Q: The target is a bacterial DUF695 domain-containing protein: MNDDVMRTGWATATSRNATNGRVTIFRYIKDFDENFDRLDYPIRVIIVWEYDSETGMPAIDMRERMDATEDALSLVVEEDGFAILALVSTGENLREWTYYVASETEFMTRLNQALAGRPKLPVSIHICEDAQWAMYEEFKRNFRE

The starting minibinder is: LKLDVPVDEDKLERLIARFLRAGIKGWRAVYFLLDDDSGVWNYIVVKLRQEGDTVIIKARYAN

Modelled complex:
């Protein structure tokens, strides 16, 4: 299955940096399954991939690496409802995946399992408690449609 | 400020600034992947927490 296919309940949005005119493209969950309970996912994880591009957007081969990484990671991390990928952003030399997950320790175990044997990536992983899903709700407010 | 593991000063400064802008309550953890020749993903993890007017910062190695 092609990873670029929009999943059911997902939407896209675009923002433009007023200072330099550069674009950031977002994919995000708009509609949750009726059985979904955010209380199960109080930990927010952002995986940040810094890349080098004159335009701010990744070249095609780098985007393909990012999409392959996303597939490999989500297959293991989202298994059995442990986590949900809520927001993906690309632009201004940053690719970011935002997951909401049940625990920090288990997430890191699954991430290492998912990416084992693959080349090491220029990523940093930013984890904090966000039981109210404040970041996701702020994003949604900024993109009403 | 003294850390138990080496962290690039520019990275640390940007991390502190991002942490303060975010207004996060509780601990924030940032894992930086170590670029080595091993087949194991090893990290430096930096944890931050704001206590009143003070930012507490801890760093350690992790895998």
């Amino acid at each position: 299955m092609n990873d670029d296919v929009m999943r059911t309940g997902w939407a896209t949005a675009t923002s433009r940096n007023a200072t330099n005119g550069r674009v950031t493209i977002f994919r995000y969950i708009k509609d949750f399954d009726e059985n979904f309970d955010r209380l199960d996912y109080p930990i927010r994880v952002i995986i940040v991939w810094e890349y080098d591009s004159e335009t701010g957007m990744p070249a095609i081969d780098m985007r393909e690496r990012m999409d392959a990484t996303e597939d490999a990671l989500s297959l293991v991390v989202e298994e059995d409802g442990f986590a949900i990928l809520a927001l993906v952003s690309t632009g201004e030399n940053l690719r970011e995946w935002t997951y909401y997950v049940a625990s920090e320790t288990e997430f890191m175990t699954r991430l290492n399992q998912a990416l084992a044997g693959r080349p090491k990536l220029p990523v940093s992983i930013h984890i904090c408690e966000d039981a109210q899903w404040a970041m996701y709700e702020e994003f949604k407010r900024n993109f009403r449609e | 400020l003294k850390l138990d593991v080496p962290v690039d000063e520019d990275k640390l400064e940007r991390l502190i600034a991002r942490f303060l802008r975010a207004g996060i309550k509780g601990w924030r953890a940032v894992y930086f992947l170590l670029d080595d020749d091993s087949g194991v993903w090893n990290y430096i993890v930096v944890k931050l927490r704001q206590e009143g007017d003070t930012v507490i910062i801890k760093a350690r190695y992790a895998n």

All structures and outcomes here come from comparing computed predictions, not from measurements.

The first round puts tyrosine in place of the binder's Arg18, which grazes target His126, and methionine in place of Tyr43, which packs against target Met108 and Ile125 and hydrogen-bonds to Asn112. Does the binder become less sticky?

A: Yes, it is predicted to be far less sticky. No reliable pose emerges. Losing the tyrosine's ring and hydroxyl may matter, but the two substitutions cannot be separated.

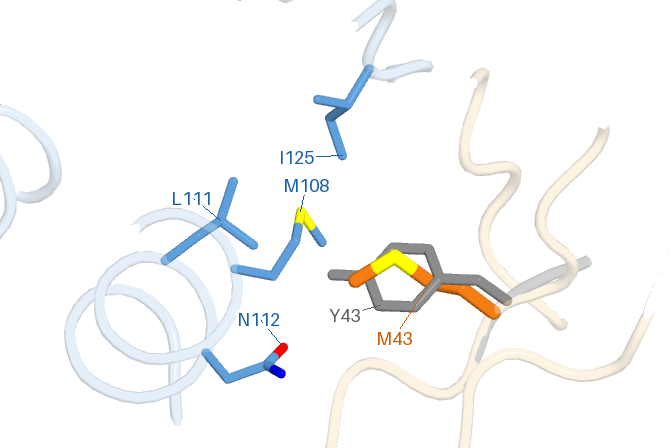
Methionine (orange) in place of binder Tyr43 (gray), with target Met108, Asn112 and Ile125 (blue). In every panel, a dashed line is a polar contact in that particular model; the text follows the consensus of the predictions, so the two can differ.

Q: Back on the starting binder, leucine goes in place of Ala29, whose backbone hydrogen-bonds to that of target Ile127, and alanine in place of Val30, which rests on target His126. Better binder, worse or equivalent?

A: A far worse binder, by prediction, with no dependable placement. Changing side-chain bulk here may disturb the pairing of the binder's first strand with the target's strand.

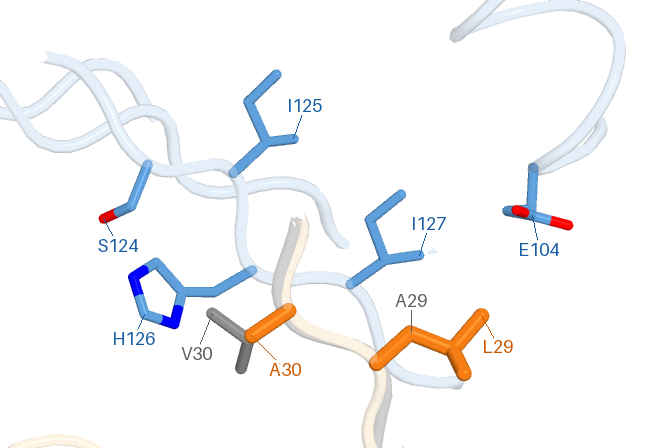
Leucine and alanine in place of binder Ala29 and Val30, with target His126 and Ile127.

Q: Next is histidine in place of Tyr31 and arginine in place of Leu34. Binder Tyr31 hydrogen-bonds to target Glu104, pairs with Ile125's backbone and lies against both, plus Met108 and Ile127. Binder Leu34 brushes target Lys120. Which way does binding move?

A: Downward in the prediction, and the pose is uncertain. Smaller, more polar histidine probably covers that hydrophobic patch poorly, though arginine near a lysine could also hurt.

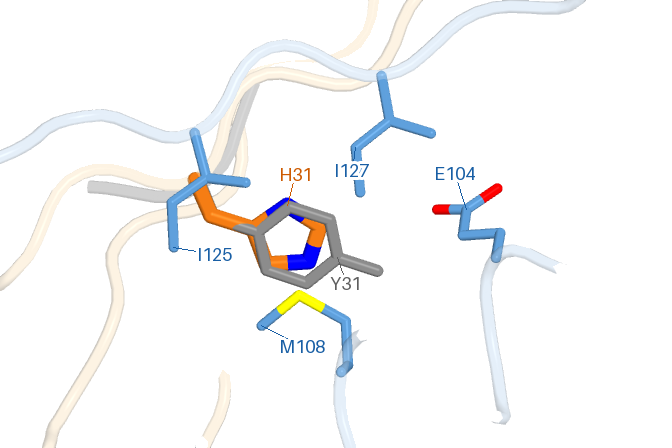
Histidine in place of binder Tyr31, with target Glu104, Met108, Ile125 and Ile127.

Q: Binder Leu33 leans on target Lys120, and binder Asn63 just reaches target Asn112. Does isoleucine in place of Leu33, with arginine in place of Asn63, improve recognition?

A: No, predicted recognition is about the same. Ile33 shifts to target Val123, Arg63 stays peripheral, and binder Ser38 loses a hydrogen bond to Lys120. The start remains the best design so far.

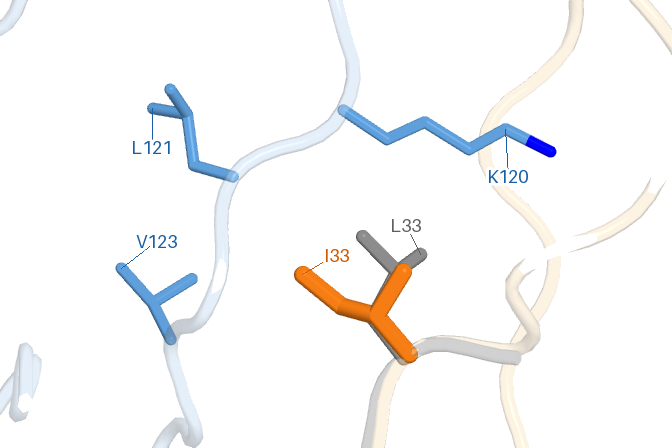
Isoleucine in place of binder Leu33, with target Lys120, Leu121 and Val123.

Q: Binder Val30 and Leu33 sit against target His126 and Lys120, respectively. Is lysine in place of Val30, with aspartate in place of Leu33, favourable or unfavourable?

A: Unfavourable, as modelled, and no trustworthy pose results. Both substitutions put charges at packing positions, where shedding water is likely costly.

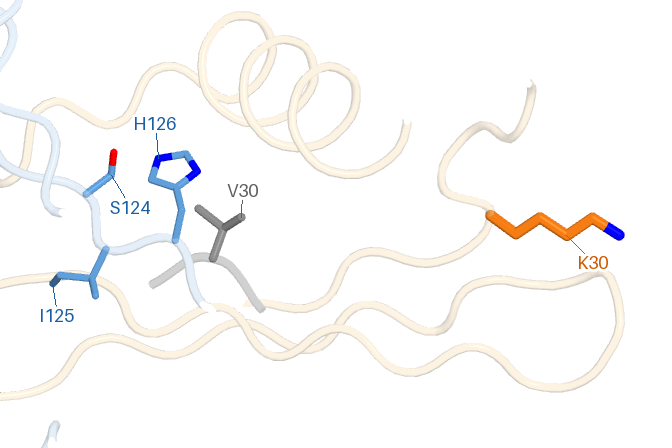
Lysine in place of binder Val30, laid onto the earlier design's pose, with target Ser124, Ile125 and His126.

Q: Now take tryptophan in place of Leu33 and glutamine in place of Asp36. Both original binder residues meet target Lys120, the aspartate through a salt bridge. Better, worse or tie?

A: Worse, the prediction says, without settling on a pose. Neutral glutamine cannot keep the salt bridge, and tryptophan may be too bulky; either could be responsible.

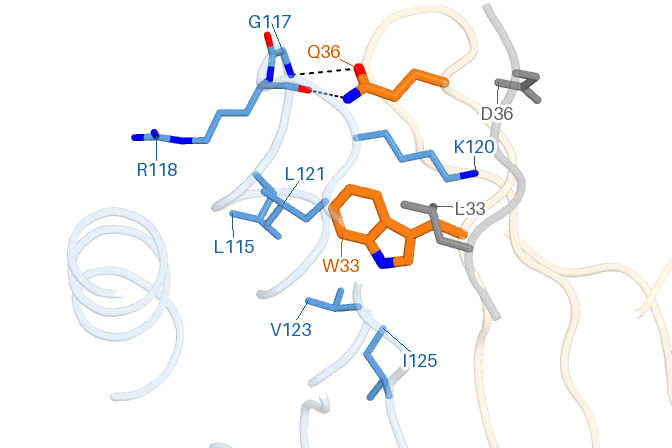
Tryptophan and glutamine in place of binder Leu33 and Asp36, with target Lys120, Leu121 and Val123.

Q: With only isoleucine in place of binder Leu33, the neighbour of target Lys120, does the binder become less sticky?

A: No, it is expected to be about equally sticky, and the substitution is not kept. Ile33 touches target Lys120 and Val123, while binder Trp41 loses target Leu111. A similar hydrophobic side chain seems an even trade.

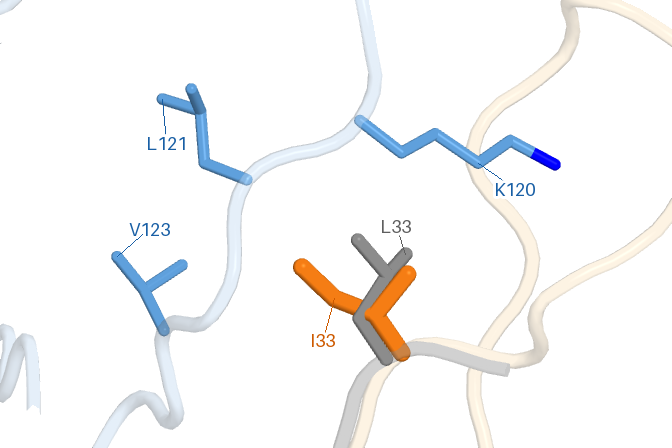
Isoleucine alone in place of binder Leu33, with target Lys120, Leu121 and Val123.

Q: Binder Arg28 lies against target Cys128 and close to target Arg44. How does glutamate in place of Arg28 rate: better, worse or equivalent?

A: A far better binder by prediction, and now the best design so far. Glu28 keeps the Cys128 contact, and binder Tyr43 gains packing against target Asn112. No salt bridge to Arg44 appears, so the likely benefit is relief from repulsion between two positive charges.

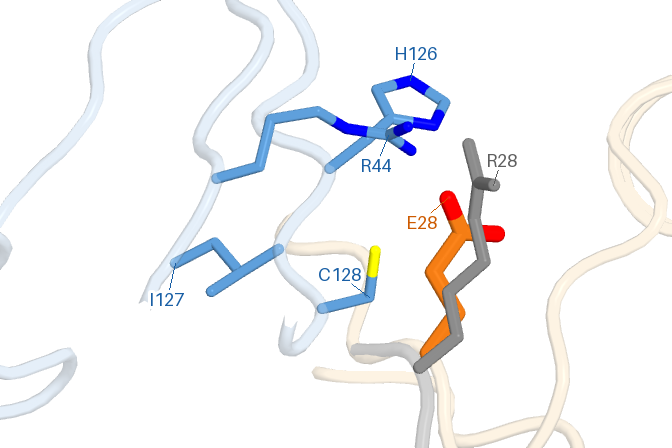
Glutamate in place of binder Arg28, with target Arg44 and Cys128.

Q: With Glu28 carried forward, proline goes in place of Gly39, a binder loop residue without a steady target contact. In which direction does binding change?

A: In neither, as computed, so glycine stays. Pro39 only skims target Gly117, apparently too lightly to matter.

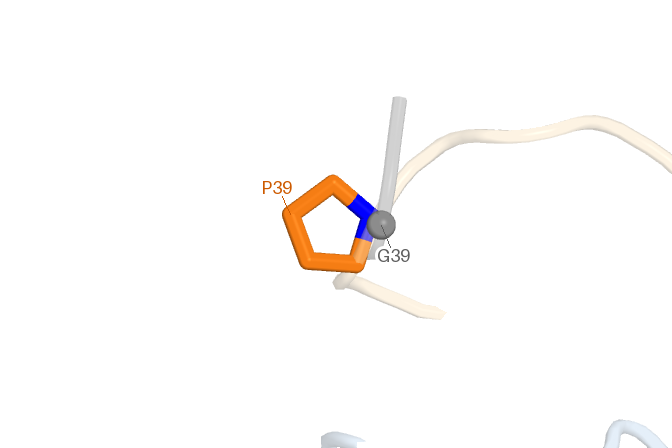
Proline in place of binder Gly39, with no target residue near enough to draw.

Q: On the binder's second strand, Tyr43 contacts target Met108 and Asn112, hydrogen-bonding to the latter. Does isoleucine in place of Tyr43 improve recognition?

A: No, modelled recognition worsens. Ile43 hardly reaches Asn112. Binder Trp41 gains target Pro119, but binder Leu33, Asp36 and Val40 lose contacts with target Lys120. Tyrosine's reach and hydroxyl probably help seat this whole region.

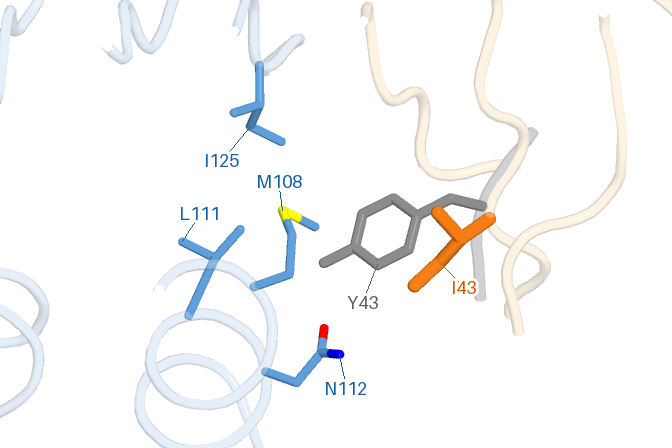
Isoleucine in place of binder Tyr43, with target Met108 and Asn112.

Q: This round has isoleucine in place of binder Leu15, which grazes target His126, and threonine in place of binder Tyr31, which bonds to target Glu104 and covers Met108, Ile125 and Ile127. Favourable or unfavourable?

A: Strongly unfavourable in the prediction, with no clear docking. Threonine has a hydroxyl but is probably too short to do tyrosine's job, although the helix substitution at 15 may contribute.

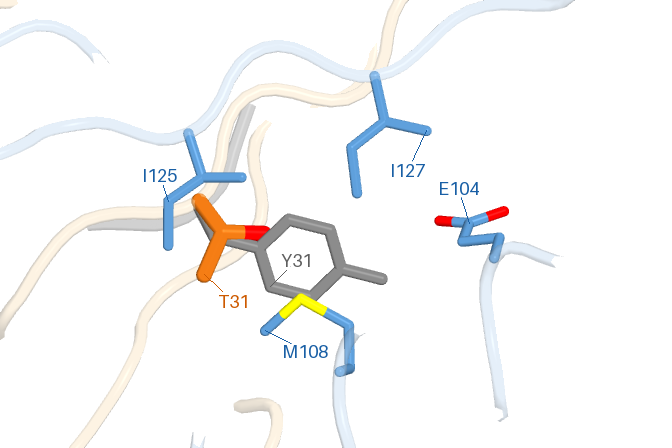
Threonine in place of binder Tyr31, with target Glu104, Met108, Ile125 and Ile127.

Q: Binder Ile24 reaches from a loop onto target Cys128. Is alanine in place of Ile24 better, worse or a tie?

A: Worse, as computed. Ala24 has no stable target contact, while binder Trp27 settles against target Ile127, Cys128 and Glu129. That rearrangement apparently fails to make up for isoleucine's packing.

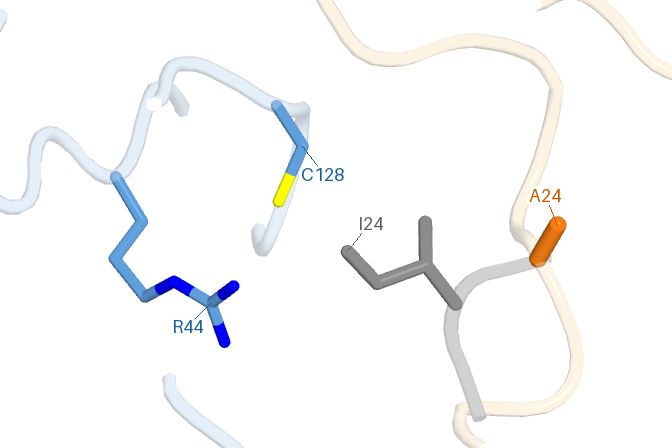
Alanine in place of binder Ile24, with target Arg44 and Cys128.

Q: Binder Leu15 brushes target His126, and binder Trp41 nestles among target Leu111, Leu115, Lys120 and Leu121. With lysine in place of Leu15 and tyrosine in place of Trp41, is the binder less sticky?

A: Yes, far less sticky by prediction, and it cannot be placed reliably. Tyrosine may underfill the hydrophobic site, and lysine may unsettle the binder's helix.

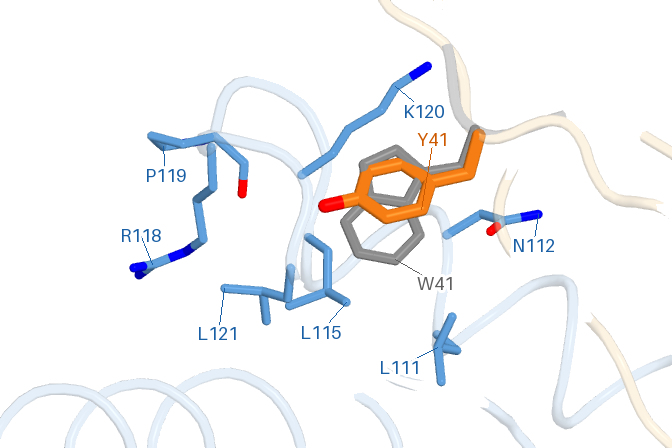
Tyrosine in place of binder Trp41, with target Leu111, Leu115, Lys120 and Leu121.

Q: Binder Arg18 now forms a salt bridge with target Glu96, and binder Tyr31 still spans target Glu104 and the adjacent hydrophobic patch. Evaluate proline in place of Arg18 with alanine in place of Tyr31.

A: A far worse binder is predicted, with no credible pose. Proline removes the charge and may break the helix, while alanine removes the ring and hydroxyl. Either could suffice.

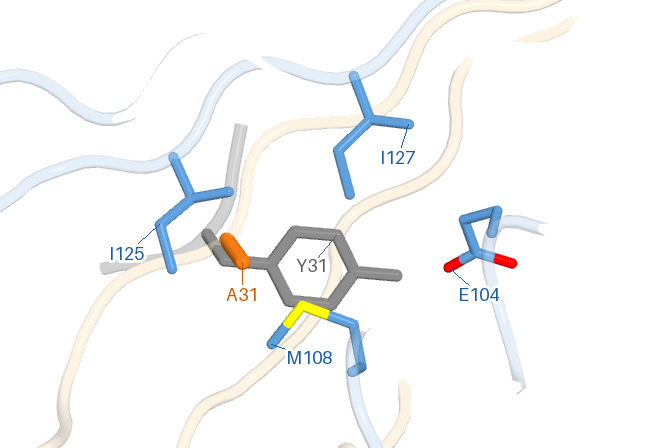
Alanine in place of binder Tyr31, with target Glu104, Met108, Ile125 and Ile127.

Q: Consider serine in place of binder Ala29, which pairs with target Ile127's backbone, and proline in place of binder Leu33, which leans on target Lys120. Which way does binding go?

A: Upward: predicted binding improves, making this the best design so far. Ser29 keeps the backbone bond and adds a hydrogen bond to target Glu104, while Pro33 rests on target Val123. The added bond or a stiffer strand end could explain the gain, but neither substitution is tested alone.

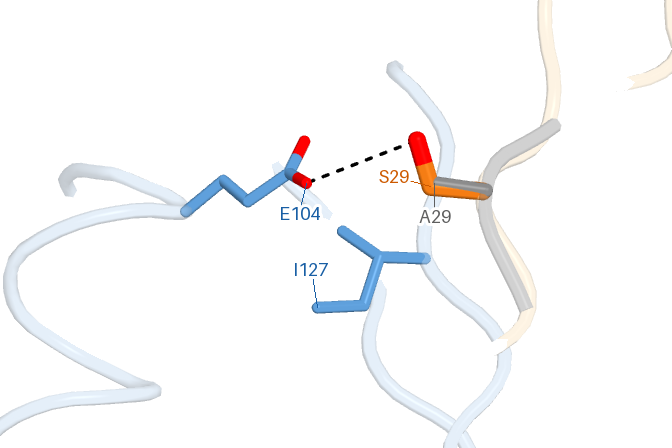
Serine in place of binder Ala29, with target Glu104 and Ile127.

Q: On that design, phenylalanine goes in place of binder Ile24, which contacts target Cys128, and leucine in place of binder Gly39, which now skims target Gly117. Does recognition improve?

A: No, it worsens in the model. Phe24 keeps Cys128, Leu39 bonds to Gly117 backbone to backbone, and binder Trp27 gains target Ile43, Ile127 and Cys128. However, binder Arg18 loses its bridge to target Glu96, and binder Tyr31 its packing against target Glu104. The extra bulk may shift the binder.

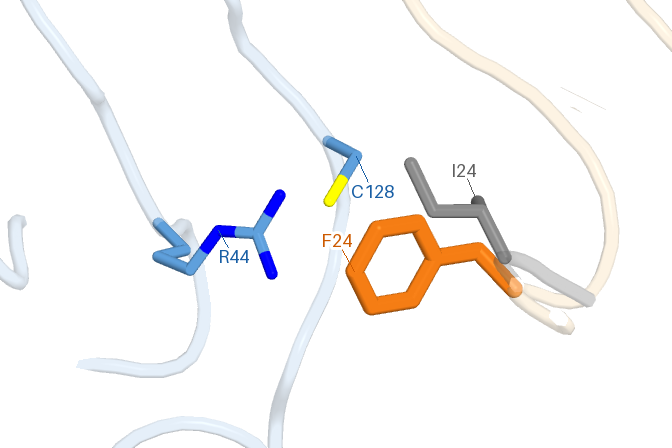
Phenylalanine in place of binder Ile24, with target Arg44 and Cys128.

Q: Binder Leu15 and Gly39 lightly touch target His126 and Gly117, respectively. Is alanine in place of Leu15, with proline in place of Gly39, favourable or unfavourable?

A: Favourable by prediction, and both are kept. Ala15 still only grazes His126, but binder Arg18 now packs against it. Pro39 forms a backbone hydrogen bond with Gly117, and a backbone bond to target Lys120 passes from binder Val40 to Ser38. Since proline alone looks neutral in an earlier round, the gain may depend on Ala15 or on the substitutions adopted in between.

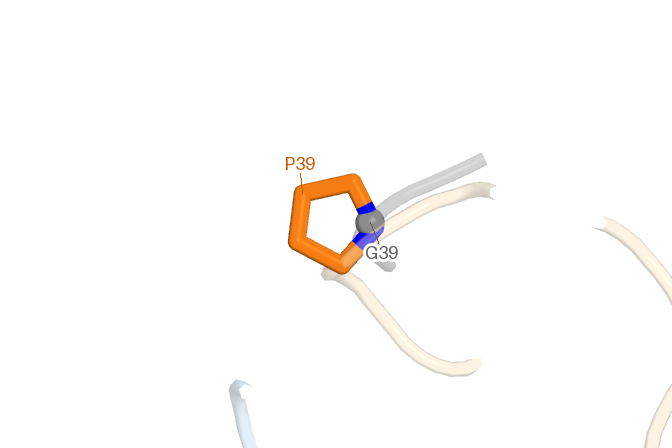
Proline in place of binder Gly39, with no target residue within drawing range.

Q: Which design is best overall?

A: The one carrying Ala15, Glu28, Ser29, Pro33 and Pro39, which has a confidently modelled interface and is predicted to bind far better than the start: LKLDVPVDEDKLERAIARFLRAGIKGWESVYFPLDDDSPVWNYIVVKLRQEGDTVIIKARYAN

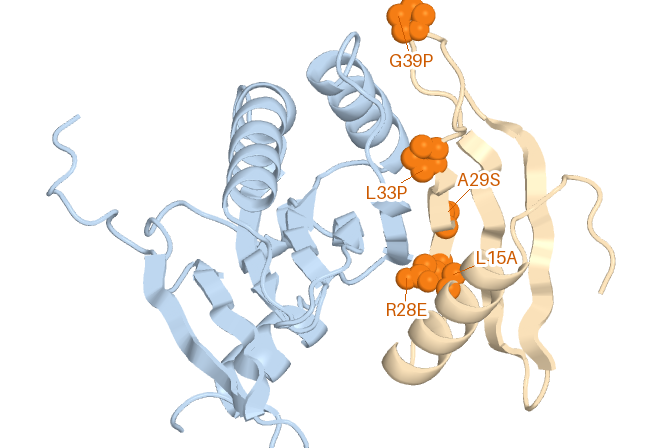
The final complex, with the target pale blue, the binder pale orange and side chains that differ from the start as orange spheres.

Q: What does this target want from a binder?

A: The predictions favour a strand that pairs with target Ile125 and Ile127 through binder positions 31 and 29. Around it they favour large aromatics on the binder: Tyr31 for target Glu104 and Met108, Trp41 for target Leu115 and Leu121, and Tyr43 for target Met108 and Asn112, though only Tyr43 is tested alone.

They also favour complementary charge, with binder Glu28 near target Arg44, and binder Arg14, Arg18 and Asp36 bridging to target Glu50, Glu96 and Lys120. Elsewhere on the binder, isoleucine suits position 24, a small hydrogen-bond donor suits 29, and compact nonpolar side chains suit 30 and 33. They argue against arginine at 28, shrinking the aromatics or Ile24, and putting charges at 30 and 33 together.